# Minibinder variants against the chaperone SicP

The target is SicP, a type III secretion chaperone from Enterobacteriaceae.

Target sequence: MYQHERIISEAGKILGLPLDFDEEGQCALQFDENLFVSFQIWKNDTWLLTGLLLDTLPSEPDNAFWKKIMVLNSELAMENAGNLVYSENDNALLLIDTVTDLSNAYAIVAHLENFVNRQESLIQVLQ

The site spans several β-strands and the neighbouring helices and loops, mixing hydrophobic side chains with many acidic ones. The binder is a 70-residue minibinder.

Starting sequence: RLDELENVARVEIAHVVYDDDGRPAVEYFRFYDADDRLIGAAIRRPETGRVRDERRVNRDPDAPRFARRR

All structures and outcomes are computed: a prediction of the interface, not an assay, decides each comparison. Each candidate carries one binder mutation and is compared with the parent, the best design so far.

## 1. Arg52 to Tyr

Arg52 sits in the binder's fourth strand. The starting design cannot be placed reliably on SicP, so its contacts are unknown. For the Tyr variant, predicted affinity relative to the parent falls. Its placement is also uncertain, so no contact explains the loss. Arg52 stays.

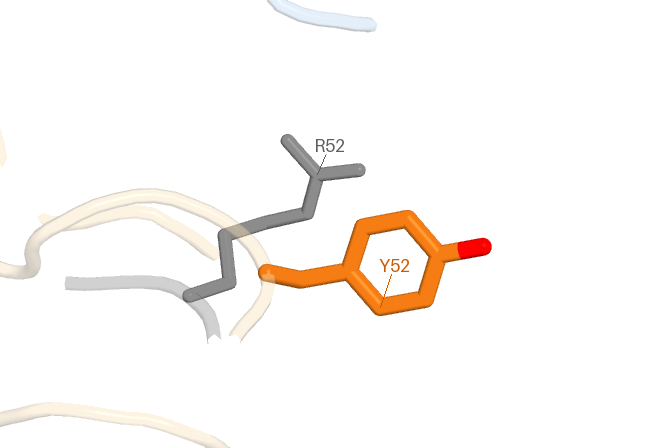
Arg52 to Tyr, with the parent overlaid on the new pose, the old side chain gray and the new one orange; target residues, otherwise blue, are too distant to draw. Each close-up shows one of several predicted models, with close polar atoms joined by dashes; a bond that most other predictions lack is treated as absent in the text.

## 2. Asp62 to Ser

Asp62 lies in a binder loop, with no known partners. The model reports essentially unaltered binding for Ser. The small, uncharged side chain finds no consistent contact with SicP, and the parent stands.

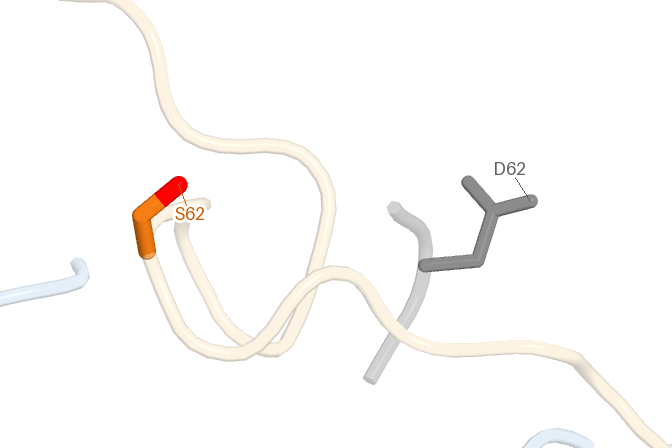
Asp62 to Ser, with the parent overlaid and no target residue in range.

## 3. Asp62 to Asn

Asn keeps the shape of the same loop aspartate but removes its charge. The mutation is predicted to be neutral for binding and is not kept. The binder's position on SicP remains unresolved.

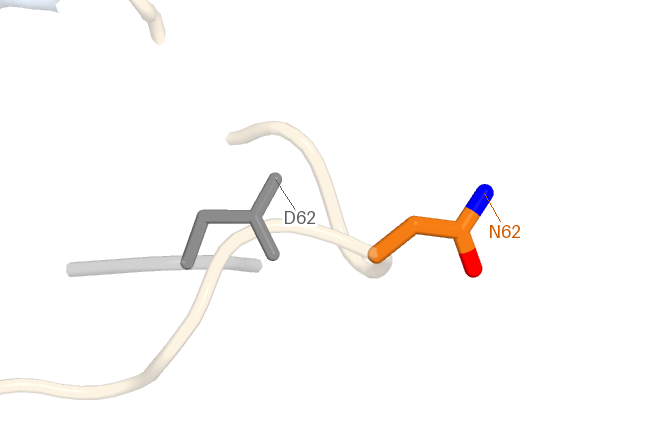
Asp62 to Asn, overlaid on the new pose, with no target residue nearby.

## 4. Asp62 to Leu

Leu makes this loop position hydrophobic. Against the parent, the variant ties on predicted affinity. Leu62 has no lasting target partner, and the similar results for polar and nonpolar replacements suggest that the position contributes little. Asp62 stays.

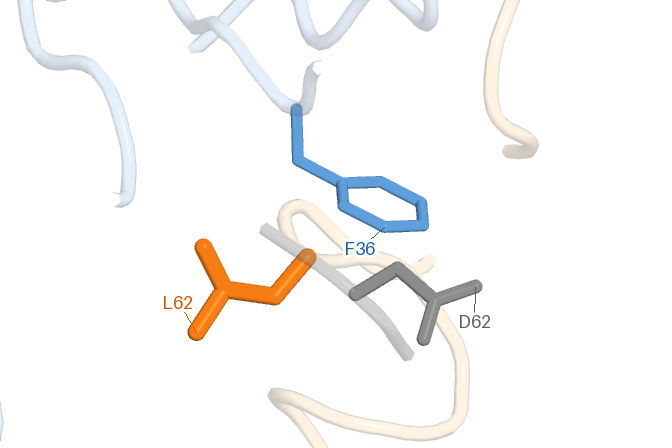
Asp62 to Leu, with target Phe36.

## 5. Glu54 to Ile

Glu54 is an acidic residue in the binder's fourth strand, its contacts undefined in the parent. With Ile, predicted affinity improves greatly, and this candidate becomes the parent.

The binder now has a defined pose, with Ile54 against target Leu17 and Phe31. A carboxylate is costly to bury among such residues, whereas Ile is hydrophobic and its β-branched shape suits a strand. It probably provides an anchor that Glu cannot.

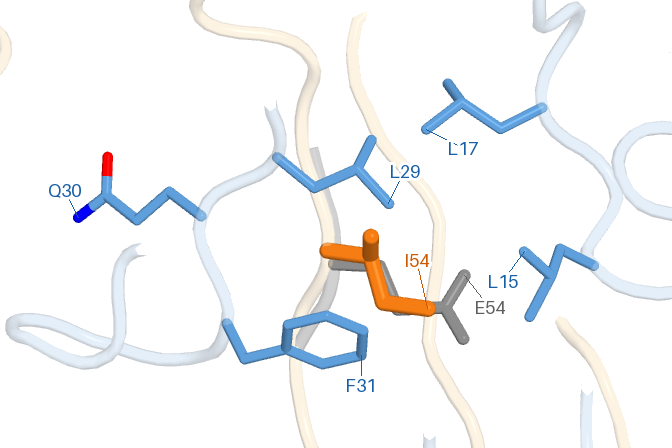
Glu54 to Ile, with target Leu15, Leu17, Leu29, Gln30 and Phe31.

## 6. Arg70 to Asn

Arg70, at the binder's C terminus, only grazes target Glu24. For the Asn variant, predicted affinity stays level, and the parent is retained.

Asn70 holds no contact, and the tail rearranges. Binder Pro64 and Phe66 leave target Phe36, Phe66 meets target Leu48 and Val85, and binder Arg65 pairs with target Glu24. These changes may offset one another.

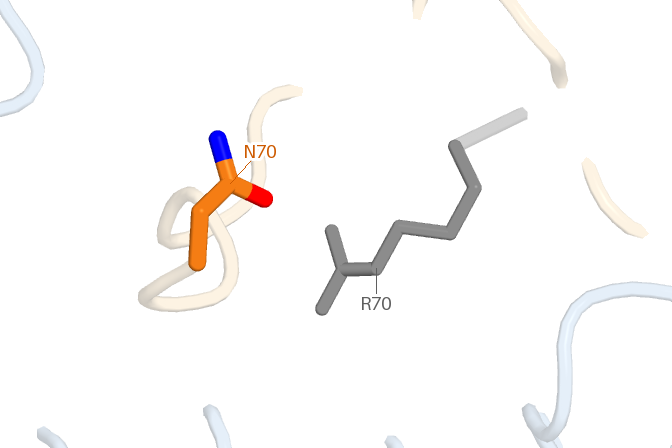
Arg70 to Asn, with the parent superimposed and no target residue close enough to draw.

## 7. Asp53 to Ile

Asp53, in the binder's fourth strand, hydrogen-bonds through its backbone to target Asp32, bringing their negative charges close. The model reports improved binding for Ile, which is carried forward.

Ile53 keeps the backbone bonds, so the likely gain is relief of repulsion, perhaps helped by Ile's preference for strands. Other contacts shift too: binder Arg59 gains a salt bridge to target Asp22, while binder Glu4 brings its own negative charge near Asp32.

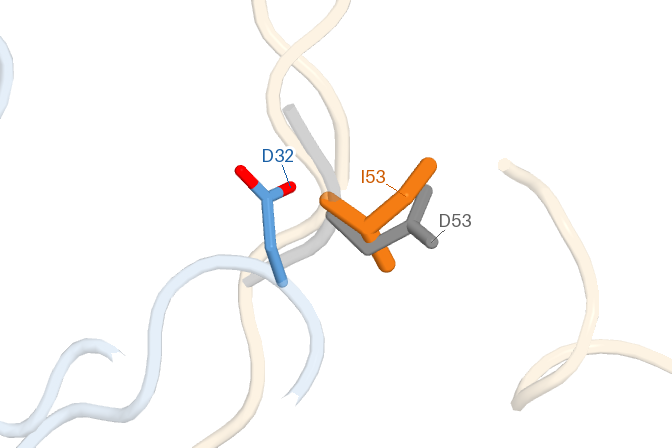
Asp53 to Ile, with target Asp32.

## 8. Arg68 to Ala

Arg68, in the binder's tail, rests against target Phe36. Shortening it to Ala is predicted to be neutral for binding, so the parent stands. Ala68 only brushes target Gln40, and binder Arg59 loses its salt bridges to target Asp22 and Glu24. None of the lost contacts appears essential.

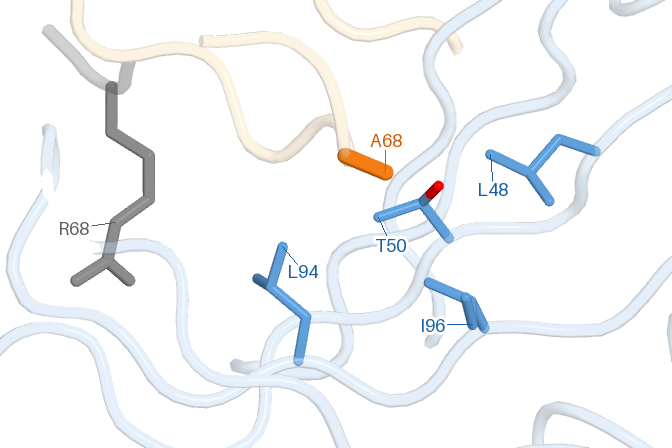
Arg68 to Ala, with the parent overlaid and target Leu48, Thr50, Leu94 and Ile96.

## 9. Arg55 to Ser

Arg55, in the binder's fourth strand, pairs backbone to backbone with target Gln30. Against the parent, the Ser variant loses on predicted affinity and is set aside.

The backbone bond survives, but among other shifts, neighbouring Ile54 loses its contact with target Leu17. Arg55 may help hold the strand so that this hydrophobic anchor seats fully.

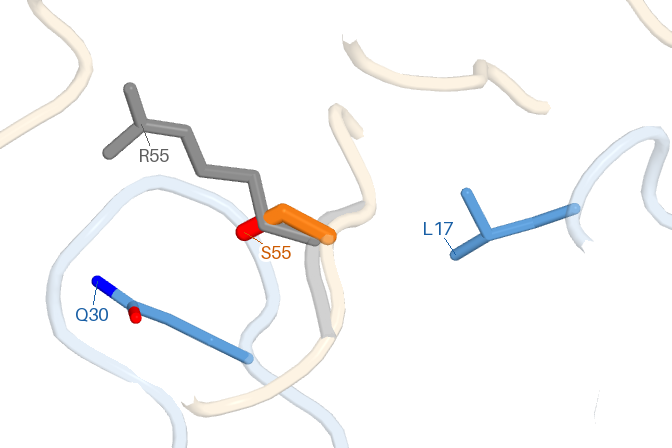
Arg55 to Ser, with target Leu17 and Gln30.

## 10. Arg68 to Gln

Binder Arg68, which leans on target Phe36, becomes a shorter, uncharged amide. Predicted affinity is maintained, and the parent is unchanged. Gln68 makes no persistent contact, and binder Phe66 leaves target Ser38. As with Ala, the arginine seems dispensable.

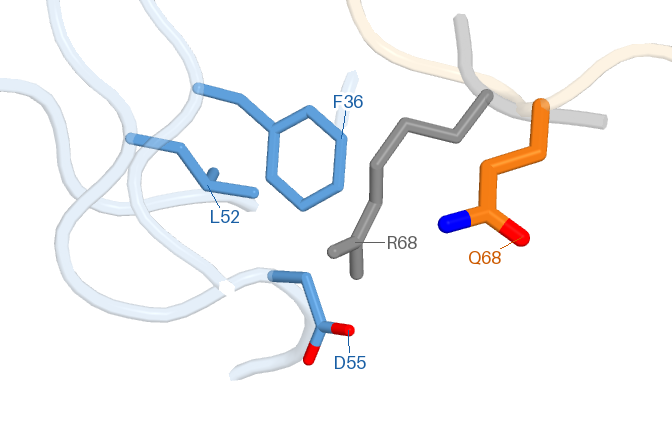
Arg68 to Gln, with target Phe36, Leu52 and Asp55.

## 11. Arg59 to Leu

Arg59, in a binder loop, forms salt bridges with target Asp22 and Glu24. For the Leu variant, computed affinity stays level, and Arg is retained.

Leu59 finds no regular partner, while binder Pro64 gains contact with target Leu52. The bridges may be worth little because water competes for surface charges, or the new packing may compensate.

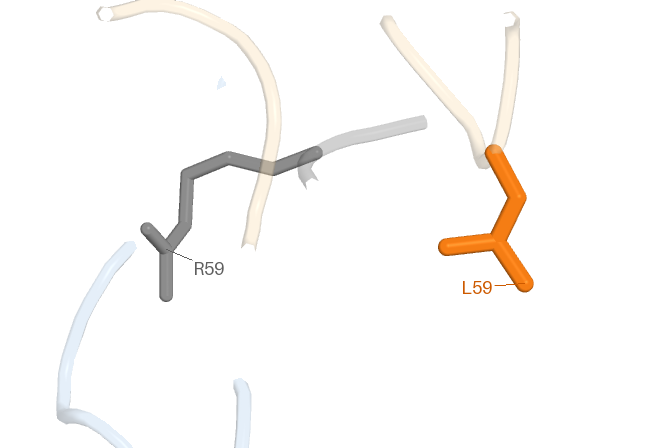
Arg59 to Leu, with the parent overlaid and no target residue in range.

## 12. Ala67 to Leu

Ala67, in the binder's tail, has no stable contact with SicP. The model reports improved binding for Leu, and this candidate becomes the parent.

Leu67 lies against target Ala28 and Phe36, and its backbone hydrogen-bonds to target Gln26. Binder Asn58 also gains hydrogen bonds to target Asp22 and the backbone of Gln26 and Ala28. The larger side chain plausibly reaches a nonpolar surface that Ala cannot, helping the surrounding loop settle.

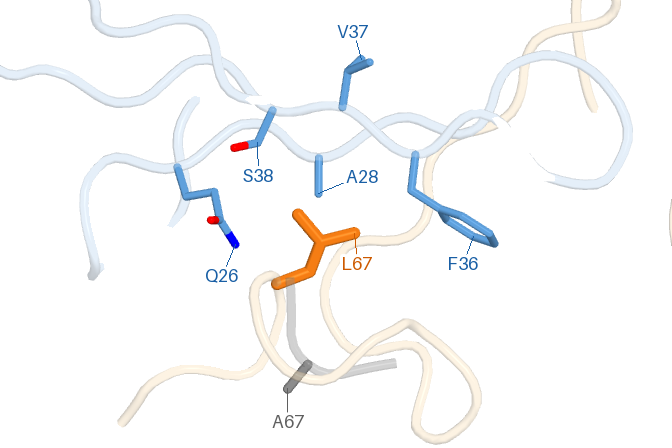
Ala67 to Leu, with target Gln26, Ala28, Phe36, Val37 and Ser38.

## 13. Phe66 to Leu

Phe66, in the binder's tail, contacts target Phe36, Thr50, Leu52, Asp90 and Leu94. Leu is predicted to be neutral for binding and is not adopted.

Leu66 touches target Val37, Thr50 and Leu52, so a smaller hydrophobic residue may suffice. Binder Leu67 also loses its packing against target Ala28 and Phe36, which cautions against crediting that packing alone for the preceding gain.

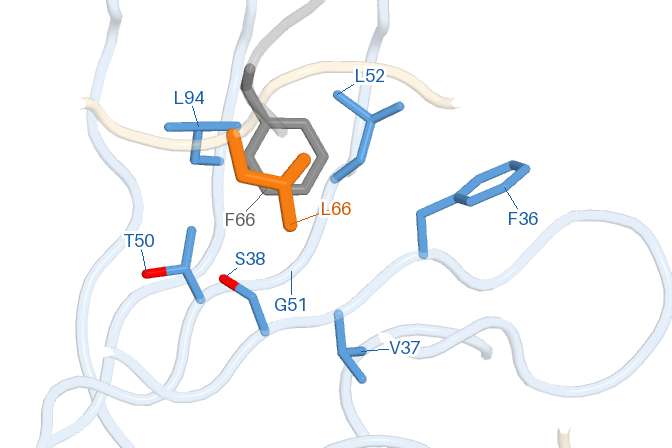
Phe66 to Leu, with target residues including Phe36, Val37, Thr50, Leu52 and Leu94.

## 14. Arg65 to Lys

Arg65, also in the binder's tail, lies against target Asp90. The Lys variant ties with the parent on modelled affinity, and Arg stays.

Lys65 preserves the charge and the contact, adding a hydrogen bond to the backbone of target Asn89. Binder Arg50 gains a salt bridge to target Glu120. These additions bring no evident benefit.

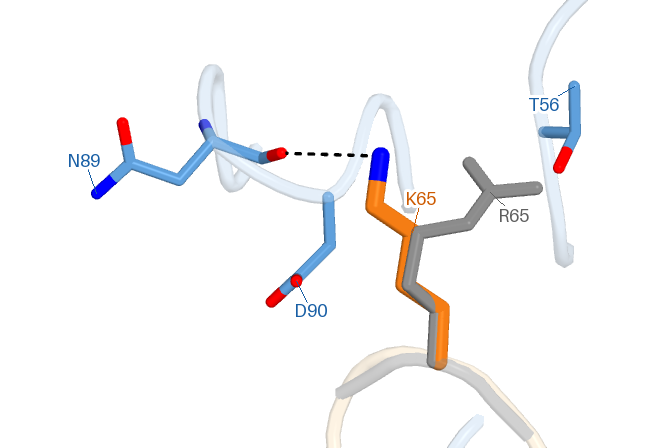
Arg65 to Lys, with target Thr56, Asn89 and Asp90.

## 15. Leu38 to Val

Leu38, in a binder loop, sits against target Leu17 and Pro18. With Val, predicted affinity improves, and the mutation is carried forward.

Val38 touches the same residues. Binder Arg30 gains a hydrogen bond to the backbone of target Gly16, while binder Ala41 leaves target Leu17. The shorter side chain may fit this target loop more closely, though the contacts do not settle the cause.

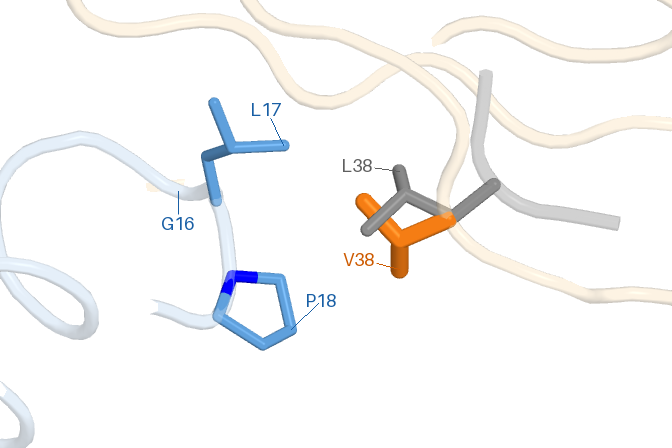
Leu38 to Val, with target Gly16, Leu17 and Pro18.

## 16. Arg65 to Gln

Binder Arg65 still rests on target Asp90, and Gln removes its charge. Predicted affinity stays level, so the parent stands. Gln65 keeps that contact and hydrogen-bonds to target Asp90 and the Asn89 backbone. Together with Lys, this suggests that several long polar side chains serve equally well.

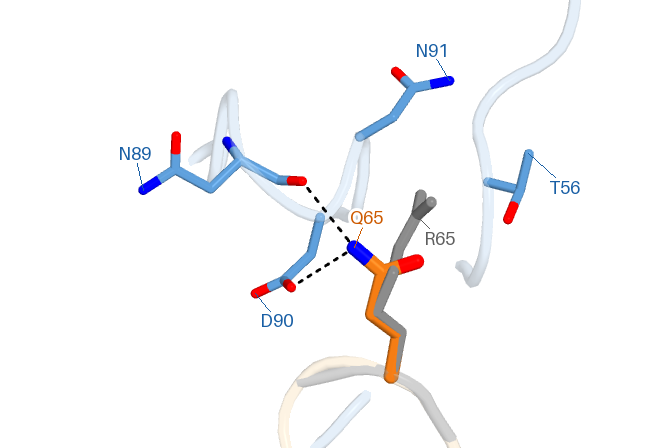
Arg65 to Gln, with target Thr56, Asn89, Asp90 and Asn91.

## The resulting design

The best design is candidate 15, which combines Glu54 to Ile, Asp53 to Ile, Ala67 to Leu and Leu38 to Val. Its predicted binding is far better than the starting design's, and its interface is modelled with confidence.

Final sequence: RLDELENVARVEIAHVVYDDDGRPAVEYFRFYDADDRVIGAAIRRPETGRVRIIRRVNRDPDAPRFLRRR

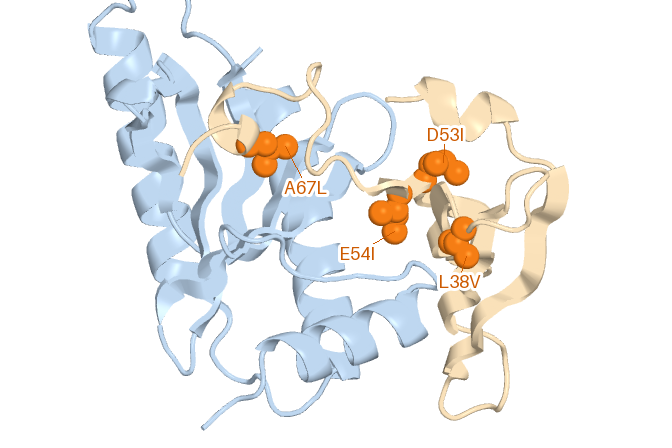
The final complex, with SicP pale blue, the binder pale orange and side chains that differ from the start as orange spheres.

## What SicP wants from a binder

The predictions favor strand pairing backed by hydrophobic packing. Binder Ile53, Arg55 and Val57 bond to the backbone of target Asp32, Gln30 and Ala28, respectively. The largest gain comes from hydrophobic Ile54, which ends up against target Leu17, Leu29 and Phe31. Beside it, binder position 53 does better with uncharged Ile than with Asp.

Around this core, the predictions favor compact Val at binder position 38, Leu over Ala at 67, and either Phe or Leu at 66. Arginine outperforms the replacements tried at binder positions 52 and 55. In the final complex, Arg52 forms salt bridges with target Asp32 and Glu120, which may explain its advantage over Tyr.

The choices to avoid are acidic residues at binder positions 53 and 54, Tyr at 52 and Ser at 55. Binder loop positions 59, 62, 65, 68 and 70 tolerate the mutations tried, and gaining or losing polar contacts there makes little difference to predicted affinity.